Biochemist: The target is a YgiT-type zinc finger domain-containing protein.

Target sequence: MITSCYFCKGKVVDQVTSVDFWWGDDLKIIENVPSGICQQCGEKYFSPDVYKEMERLAKGRGPAVSHLSVDVLRYSPV

Starting minibinder: SQNFAYHIFQDKGRKAIPLILGLVLLDVPILKKSGKKAKVQVDVEVNDPKKPGELAAKLLKKNGKVIEVEVDDDDTPADIAEKAVEALLAQ

The predicted pose of the binder on its target:
Amino acid sequence: MITSCYFCKGKVVDQVTSVDFWWGDDLKIIENVPSGICQQCGEKYFSPDVYKEMERLAKGRGPAVSHLSVDVLRYSPV
Amino acid sequence: SQNFAYHIFQDKGRKAIPLILGLVLLDVPILKKSGKKAKVQVDVEVNDPKKPGELAAKLLKKNGKVIEVEVDDDDTPADIAEKAVEALLAQ
Repeated sequence: MITSCYFCKGKVVDQVTSVDFWWGDDLKIIENVPSGICQQCGEKYFSPDVYKEMERLAKGRGPAVSHLSVDVLRYSPV
Repeated sequence: SQNFAYHIFQDKGRKAIPLILGLVLLDVPILKKSGKKAKVQVDVEVNDPKKPGELAAKLLKKNGKVIEVEVDDDDTPADIAEKAVEALLAQ
């Protein structure tokens, strides 16, 4: 796992997080993800195995633990 | 194998897999997948272009190259991206 942030050189530490994961046009929220988190800028990193499991989960049609409703808003300046 | 890390940009619709390998950010769009082959473009970005390191310099020489890789039925986009980068490094 990466230990130094690509963007800011901050320390990256292991932490379990929730990830907003786009699969095409679908947004999935994947909980309990082993992640690397930059302590300086907050960017998230994943090992190859973890990332590929997120892809498998996002692609699959297995049972969700919950569902969220999110508003889709349109920017309409006057 | 290589020590990839993955990063997720928060944009909807990003088609490339953002892999990080040392000092290099790689965007690896899959252009076409047909049968057991995929055409993949490897776009290379470095954090410090004056001192990219040997691995990044090798990849920078191939920035934007389109290559064809053999894929298995079970390969995810990330699997295909890794195959493409490893193939470029082996050239």

Structural biologist: Every structure and binding outcome here is a computer prediction rather than a measurement.

Biochemist: The first mutant has K12→R and E82→Q. Binder K12 rests against target W22 and D25, and E82 forms a salt bridge with target K52. Where does it stand relative to the parent, meaning the best design so far?

Structural biologist: Far behind in predicted binding, with no reliable pose, so the parent stays. Losing the charge opposite target K52 may matter, but either mutation could be responsible.

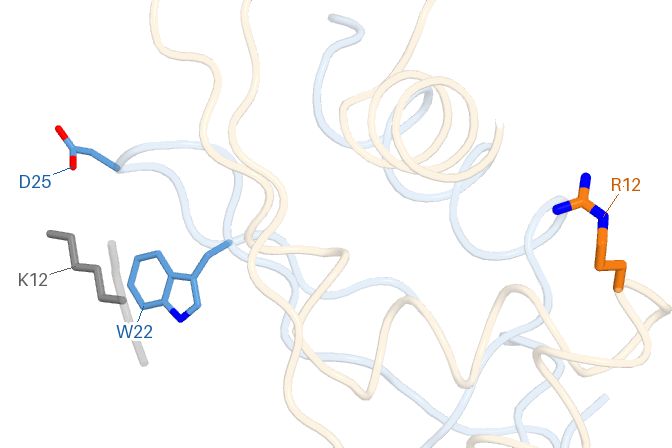
K12→R on the parent's pose, with the old side chain gray, the new one orange, and target W22 and D25 blue. Here and below, any dashes link polar atoms that lie close in one sampled model; the text counts only contacts that most of the models share.

Biochemist: What do K12→Q and E82→D, at those same contacts, do to binding?

Structural biologist: They are predicted to impair it. The binder shifts, and neither new residue keeps a steady contact. Binder N47 also loses a hydrogen bond to target Y6, and binder D79 its packing against target K52. Aspartate may be too short for the salt bridge.

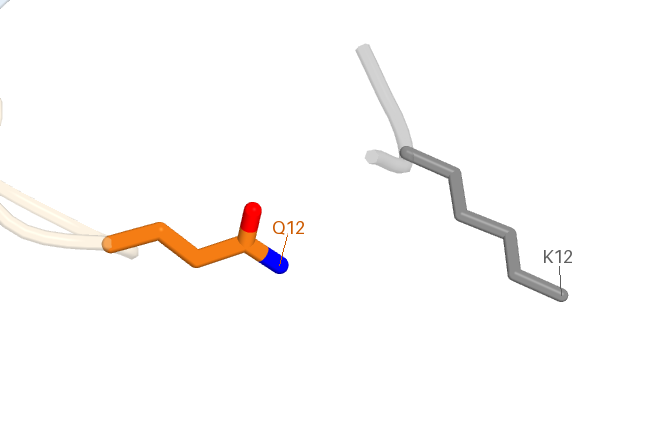
K12→Q, with the parent binder overlaid on the mutant's pose.

Biochemist: Binder D11, in a loop, only grazes target W22. Does D11→E help, hurt or do neither?

Structural biologist: It hurts predicted binding badly and leaves the placement uncertain. So slight a contact doesn't explain that.

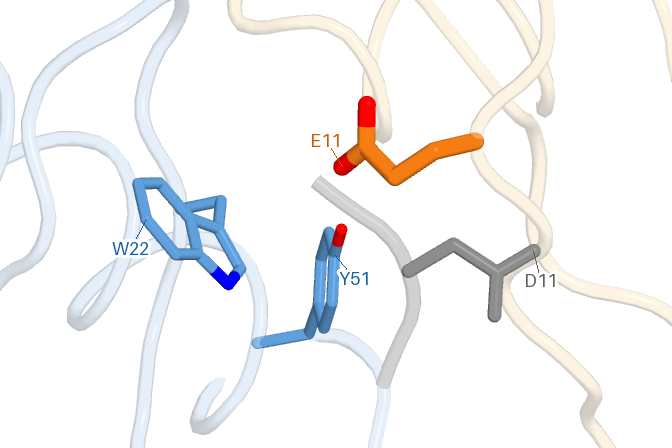
D11→E on the parent's pose, near target W22 and Y51.

Biochemist: Binder I20 lies against target Y6 and Y45, and P77 against target W23. Will I20→V with P77→I bind worse?

Structural biologist: Yes, far worse in the prediction, with no convincing complex. Valine may underfill the space by the tyrosines, or losing proline may alter the binder's second helix.

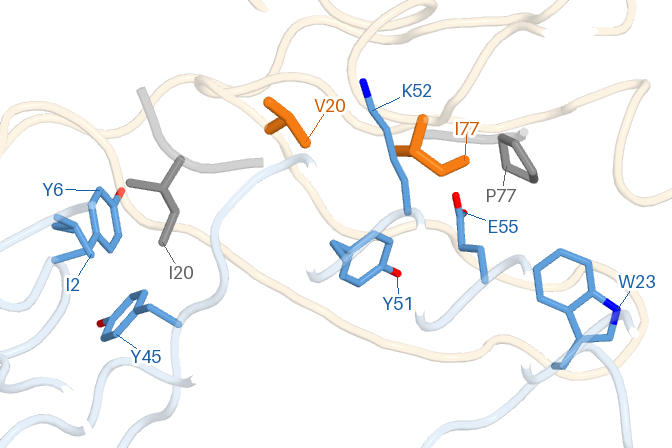
I20→V and P77→I on the parent's pose, with target residues including Y6, W23 and Y45.

Biochemist: Binder loop residue I8 nestles among target F21, F46 and Y51. Would switching to I8→M be an improvement?

Structural biologist: No, a large predicted setback, without a dependable pose. In this parent, flexible methionine may fit that aromatic patch less well than branched isoleucine.

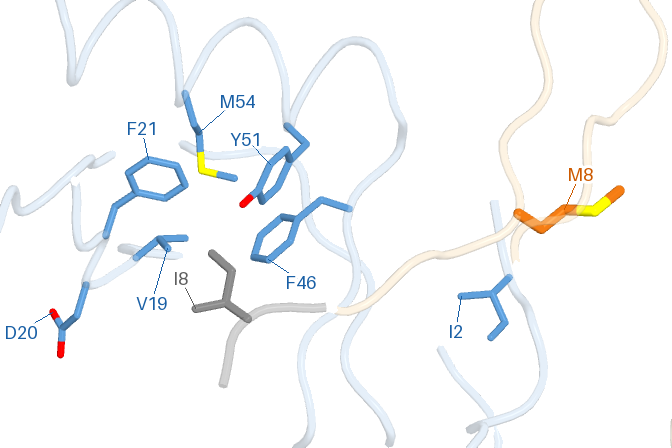
I8→M on the parent's pose, with target residues including F21, F46 and Y51.

Biochemist: Binder Y6, in the first strand, pairs its backbone with target F46 and touches target P48 and Y51. Where does Y6→F stand?

Structural biologist: Behind the parent, as computed, and its placement is unclear. Only the hydroxyl is removed, which suggests it contributes, though the contacts don't show how.

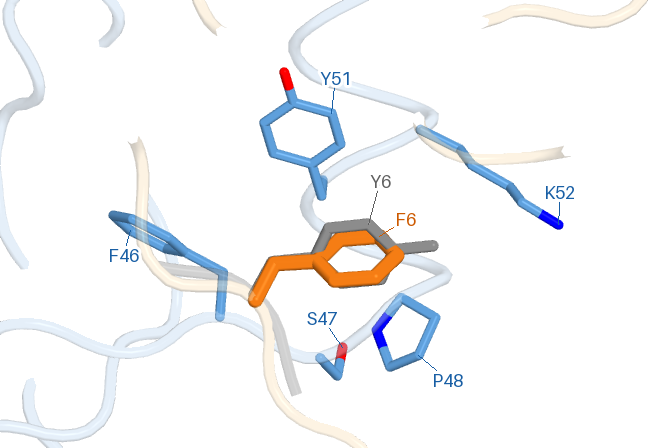
Binder Y6→F, with target residues including F46, P48 and Y51.

Biochemist: Binder N47 touches and hydrogen-bonds to target Y6, while binder P52 has no regular partner. What do N47→D and P52→F do?

Structural biologist: They severely impair modelled binding, and no trustworthy arrangement emerges. Aspartate lacks the amide that can donate a hydrogen bond to the target backbone, though replacing a loop proline could also cost something.

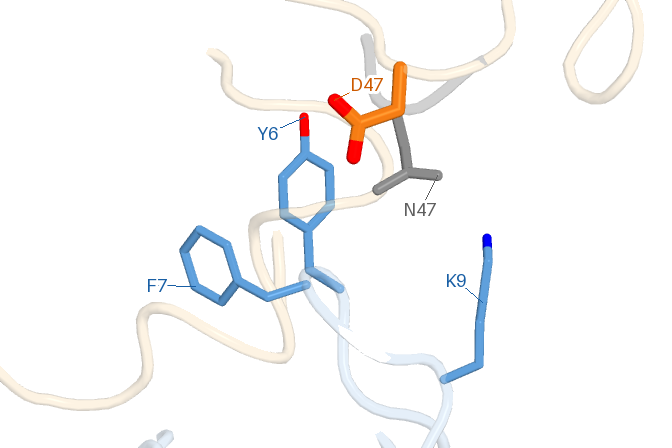
N47→D on the parent's pose, beside target Y6, F7 and K9.

Biochemist: Binder E45 has a backbone hydrogen bond with target Y6. Binder A78 has one with target E55 and sits against target Y51 and K52. How do you rate E45→D with A78→Q?

Structural biologist: The pair is expected to hurt greatly, and the binding mode is unresolved. Glutamine may crowd the spot where the binder's helix meets the target's.

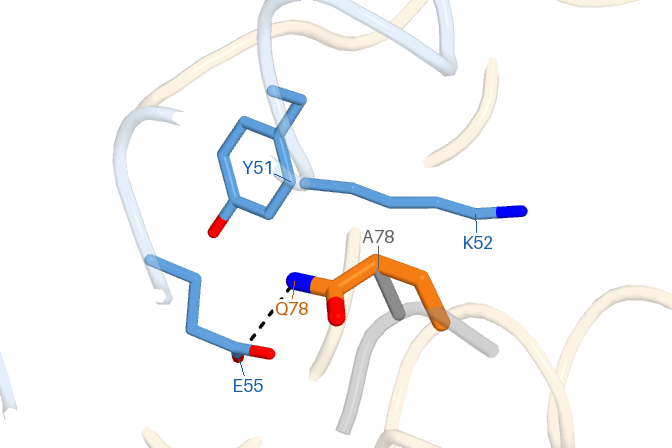
A78→Q beside target Y51, K52 and E55.

Biochemist: Binder L25, on the third strand, touches target Y6. Is L25→Y going to bind worse?

Structural biologist: No, it is predicted to bind better, and becomes the parent. Tyrosine reaches both target Y6 and F7, probably because a flat ring covers that aromatic loop more fully. Binder I20 gains contact with target I2, while binder F9 leaves target F7.

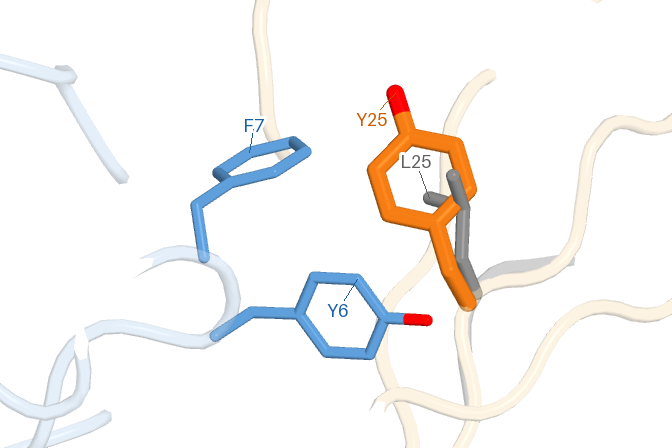
L25→Y beside target Y6 and F7.

Biochemist: Would Y25→V, replacing that ring against target Y6 and F7, improve things?

Structural biologist: No, it is a major computed setback. Valine makes no lasting contact, presumably for lack of reach, and binder I20 loses target I2.

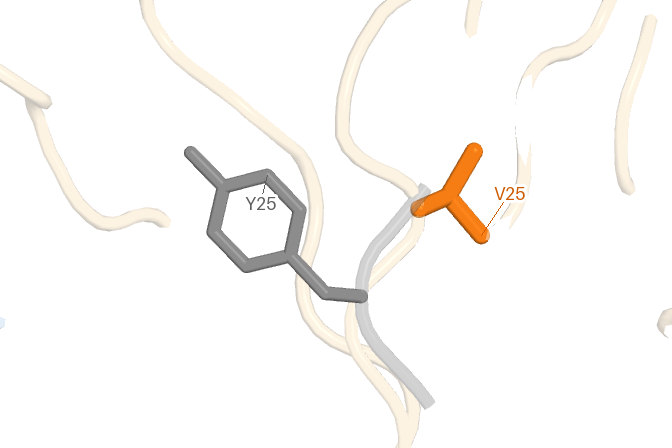
Y25→V, with the parent binder overlaid on the mutant's pose.

Biochemist: Binder I17 just brushes target Y51 and E55, and E82 pairs with target K52. Where does I17→Y with E82→D stand?

Structural biologist: Far behind the parent in the prediction, with no settled pose. Extra bulk by the target helix or a shortened acid could each explain it.

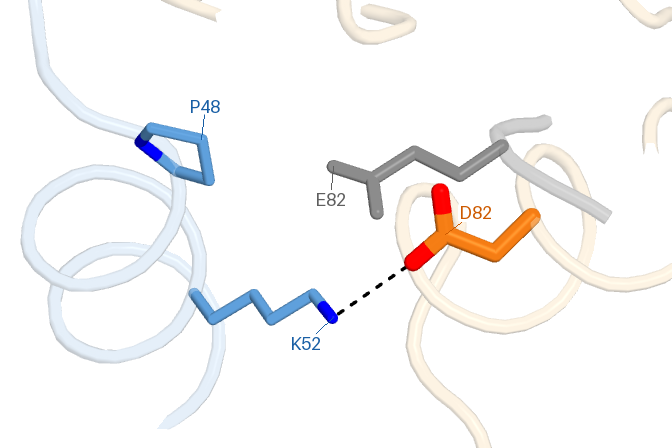
E82→D near target P48 and K52.

Biochemist: Binder Y6 now lies against target F46, P48 and Y51, and I8 against target F21, F46 and Y51. What do Y6→F and I8→V do?

Structural biologist: They weaken predicted binding. Valine keeps the same partners, and phenylalanine keeps the backbone bond to target F46 but no longer packs against it. Binder Q10 gains a backbone hydrogen bond with target W22, while I20 loses target I2. The trimmed side chains may fit less snugly.

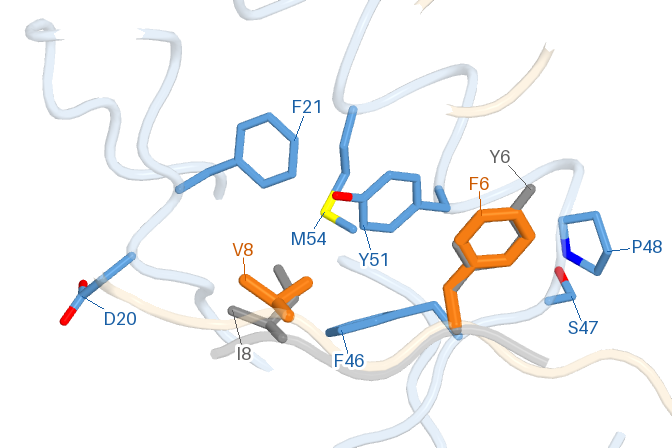
Binder Y6→F and I8→V, with target residues including F21, F46, P48 and Y51.

Biochemist: E82→I replaces the binder's salt-bridge partner for target K52. Helpful, harmful or neutral?

Structural biologist: Very harmful, as modelled, with no credible placement. This lone mutation suggests that the lysine needs an acidic partner here.

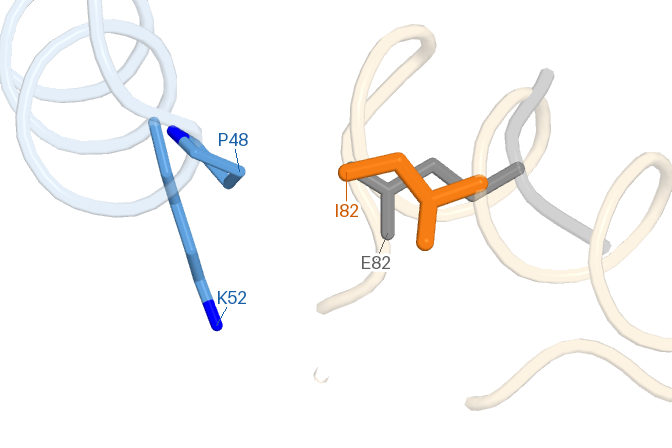
E82→I near target P48 and K52.

Biochemist: Binder I8 contacts target F21, F46 and Y51, and D11 skims target W22. Will I8→M with D11→E bind worse?

Structural biologist: No, far better by prediction, and both mutations join Y25 in the parent. Methionine lies against target V19, K44 and F46 and adds a backbone-to-backbone hydrogen bond with K44, which may extend the strand pairing. E11 still only skims target W22. Each mutation alone fares far worse in the L25 parent, so the gain seems to depend on their combination, on Y25, or on both.

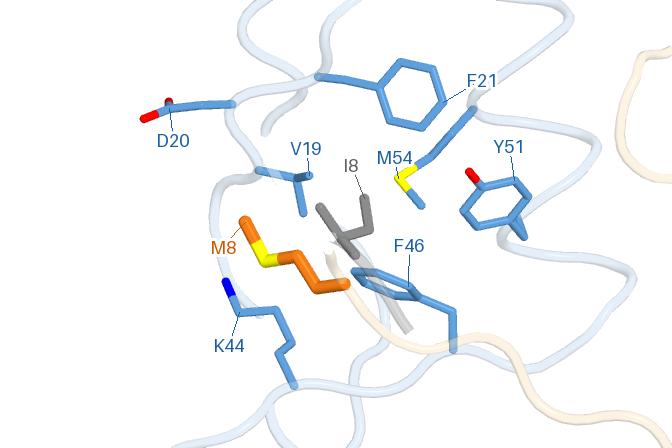
I8→M, with target residues including V19, K44 and F46.

Biochemist: Binder Q10 now touches target F21, and Y25 covers target Y6 and F7. Would Q10→D with Y25→P be an improvement?

Structural biologist: No, a steep predicted setback, with the complex poorly defined. Proline removes the aromatic ring and probably disrupts the strand, while aspartate puts a charge near a nonpolar side chain.

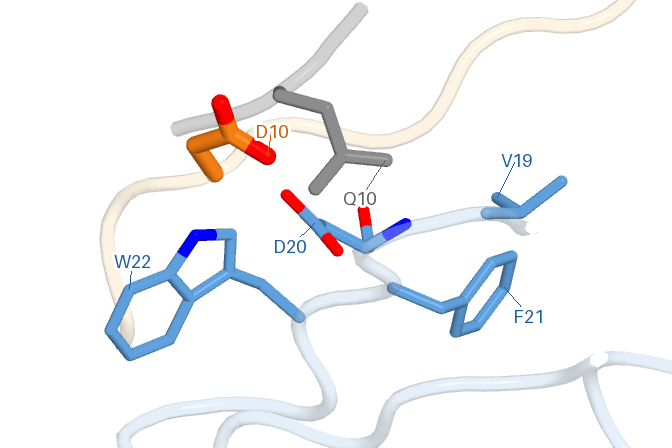
Q10→D on the parent's pose, near target V19, D20, F21 and W22.

Biochemist: Binder Y6 still pairs with target F46 and leans on target P48 and Y51. Where does Y6→E stand?

Structural biologist: Far behind in computed binding, and it cannot be placed with confidence. Charged glutamate is probably a poor substitute for a ring on that largely nonpolar surface.

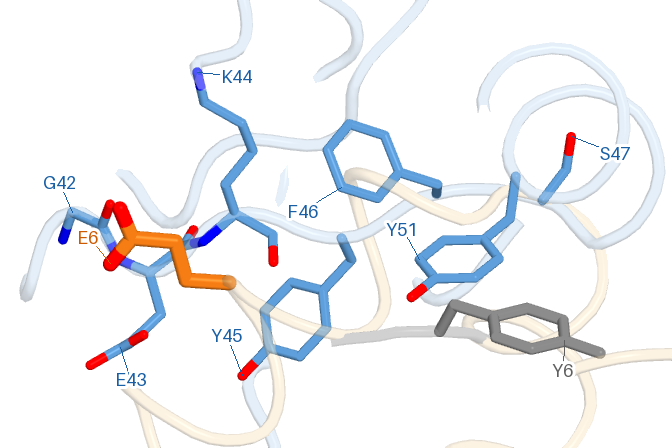
Binder Y6→E on the parent's pose, with target residues including Y45, F46 and Y51.

Biochemist: Binder M8 meets target V19, K44 and F46, and A78 meets target Y51, K52 and E55. What do M8→W and A78→M do?

Structural biologist: They sharply reduce expected binding, leaving no reliable pose. Both add bulk, so crowding at either site is plausible.

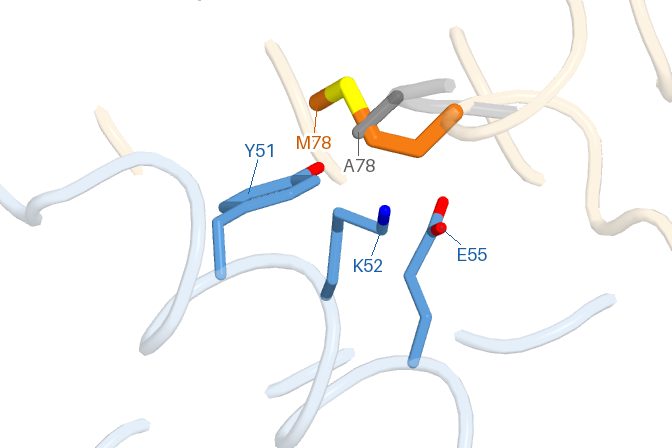
A78→M beside target Y51, K52 and E55.

Biochemist: How do you rate Y25→W, at the binder's contact with target Y6 and F7?

Structural biologist: It hurts predicted binding. Tryptophan touches both residues too, so the contacts alone don't explain it. The larger ring may fit less neatly.

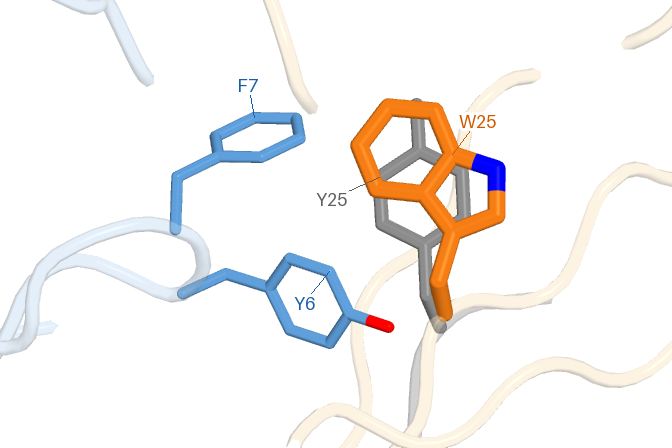
Y25→W beside target Y6 and F7.

Biochemist: Binder A5 touches target I2, and L23 hardly reaches target Y6. Will A5→L with L23→P bind worse?

Structural biologist: No, about equally in the prediction, so the parent stays. Leucine adds contact with target Y45, and binder Y6 with target F46. Binder P23 and Y25 gain backbone hydrogen bonds with target Y6, while N47 loses its bond there. The changes may offset one another.

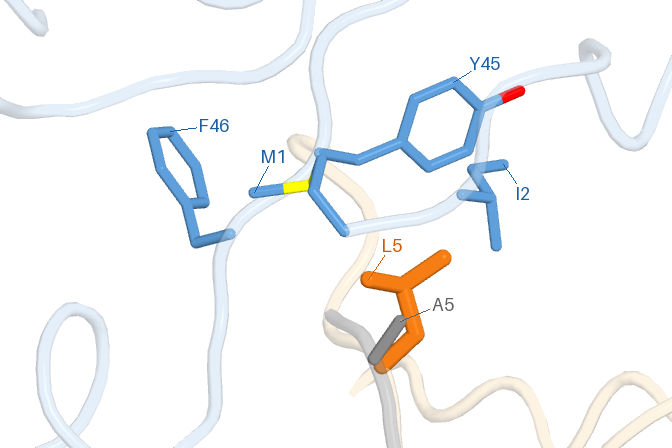
A5→L near target M1, I2, Y45 and F46.

Biochemist: Which design is best overall?

Structural biologist: The one carrying L25→Y, I8→M and D11→E. It is predicted to bind far better than the start, with a confidently modelled interface.

Its sequence: SQNFAYHMFQEKGRKAIPLILGLVYLDVPILKKSGKKAKVQVDVEVNDPKKPGELAAKLLKKNGKVIEVEVDDDDTPADIAEKAVEALLAQ

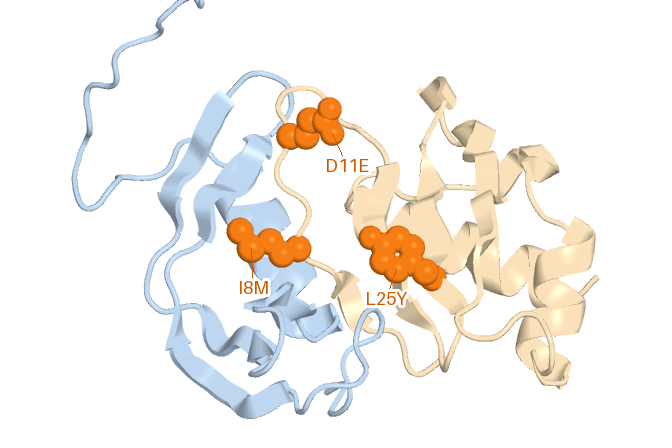
The final complex, with the target pale blue, the binder pale orange and the side chains that differ from the start as orange spheres.

Biochemist: What does this target want from a binder?

Structural biologist: The predictions favor backbone pairing with target F46 and K44, through tyrosine at binder position 6 and methionine at 8, though methionine is favored only alongside E11 and Y25. Around target Y6 and F7, they prefer tyrosine at 25 over leucine, tryptophan or valine, supported by binder I20 and N47. Against the target helix, they favor glutamate at 82, which joins binder D79 in pairing with target K52, and probably a small residue at 78, although that position never changes alone.

They argue against removing or shortening the acid at 82, putting phenylalanine or glutamate at 6, and assuming that a mutation behaves the same way in every combination.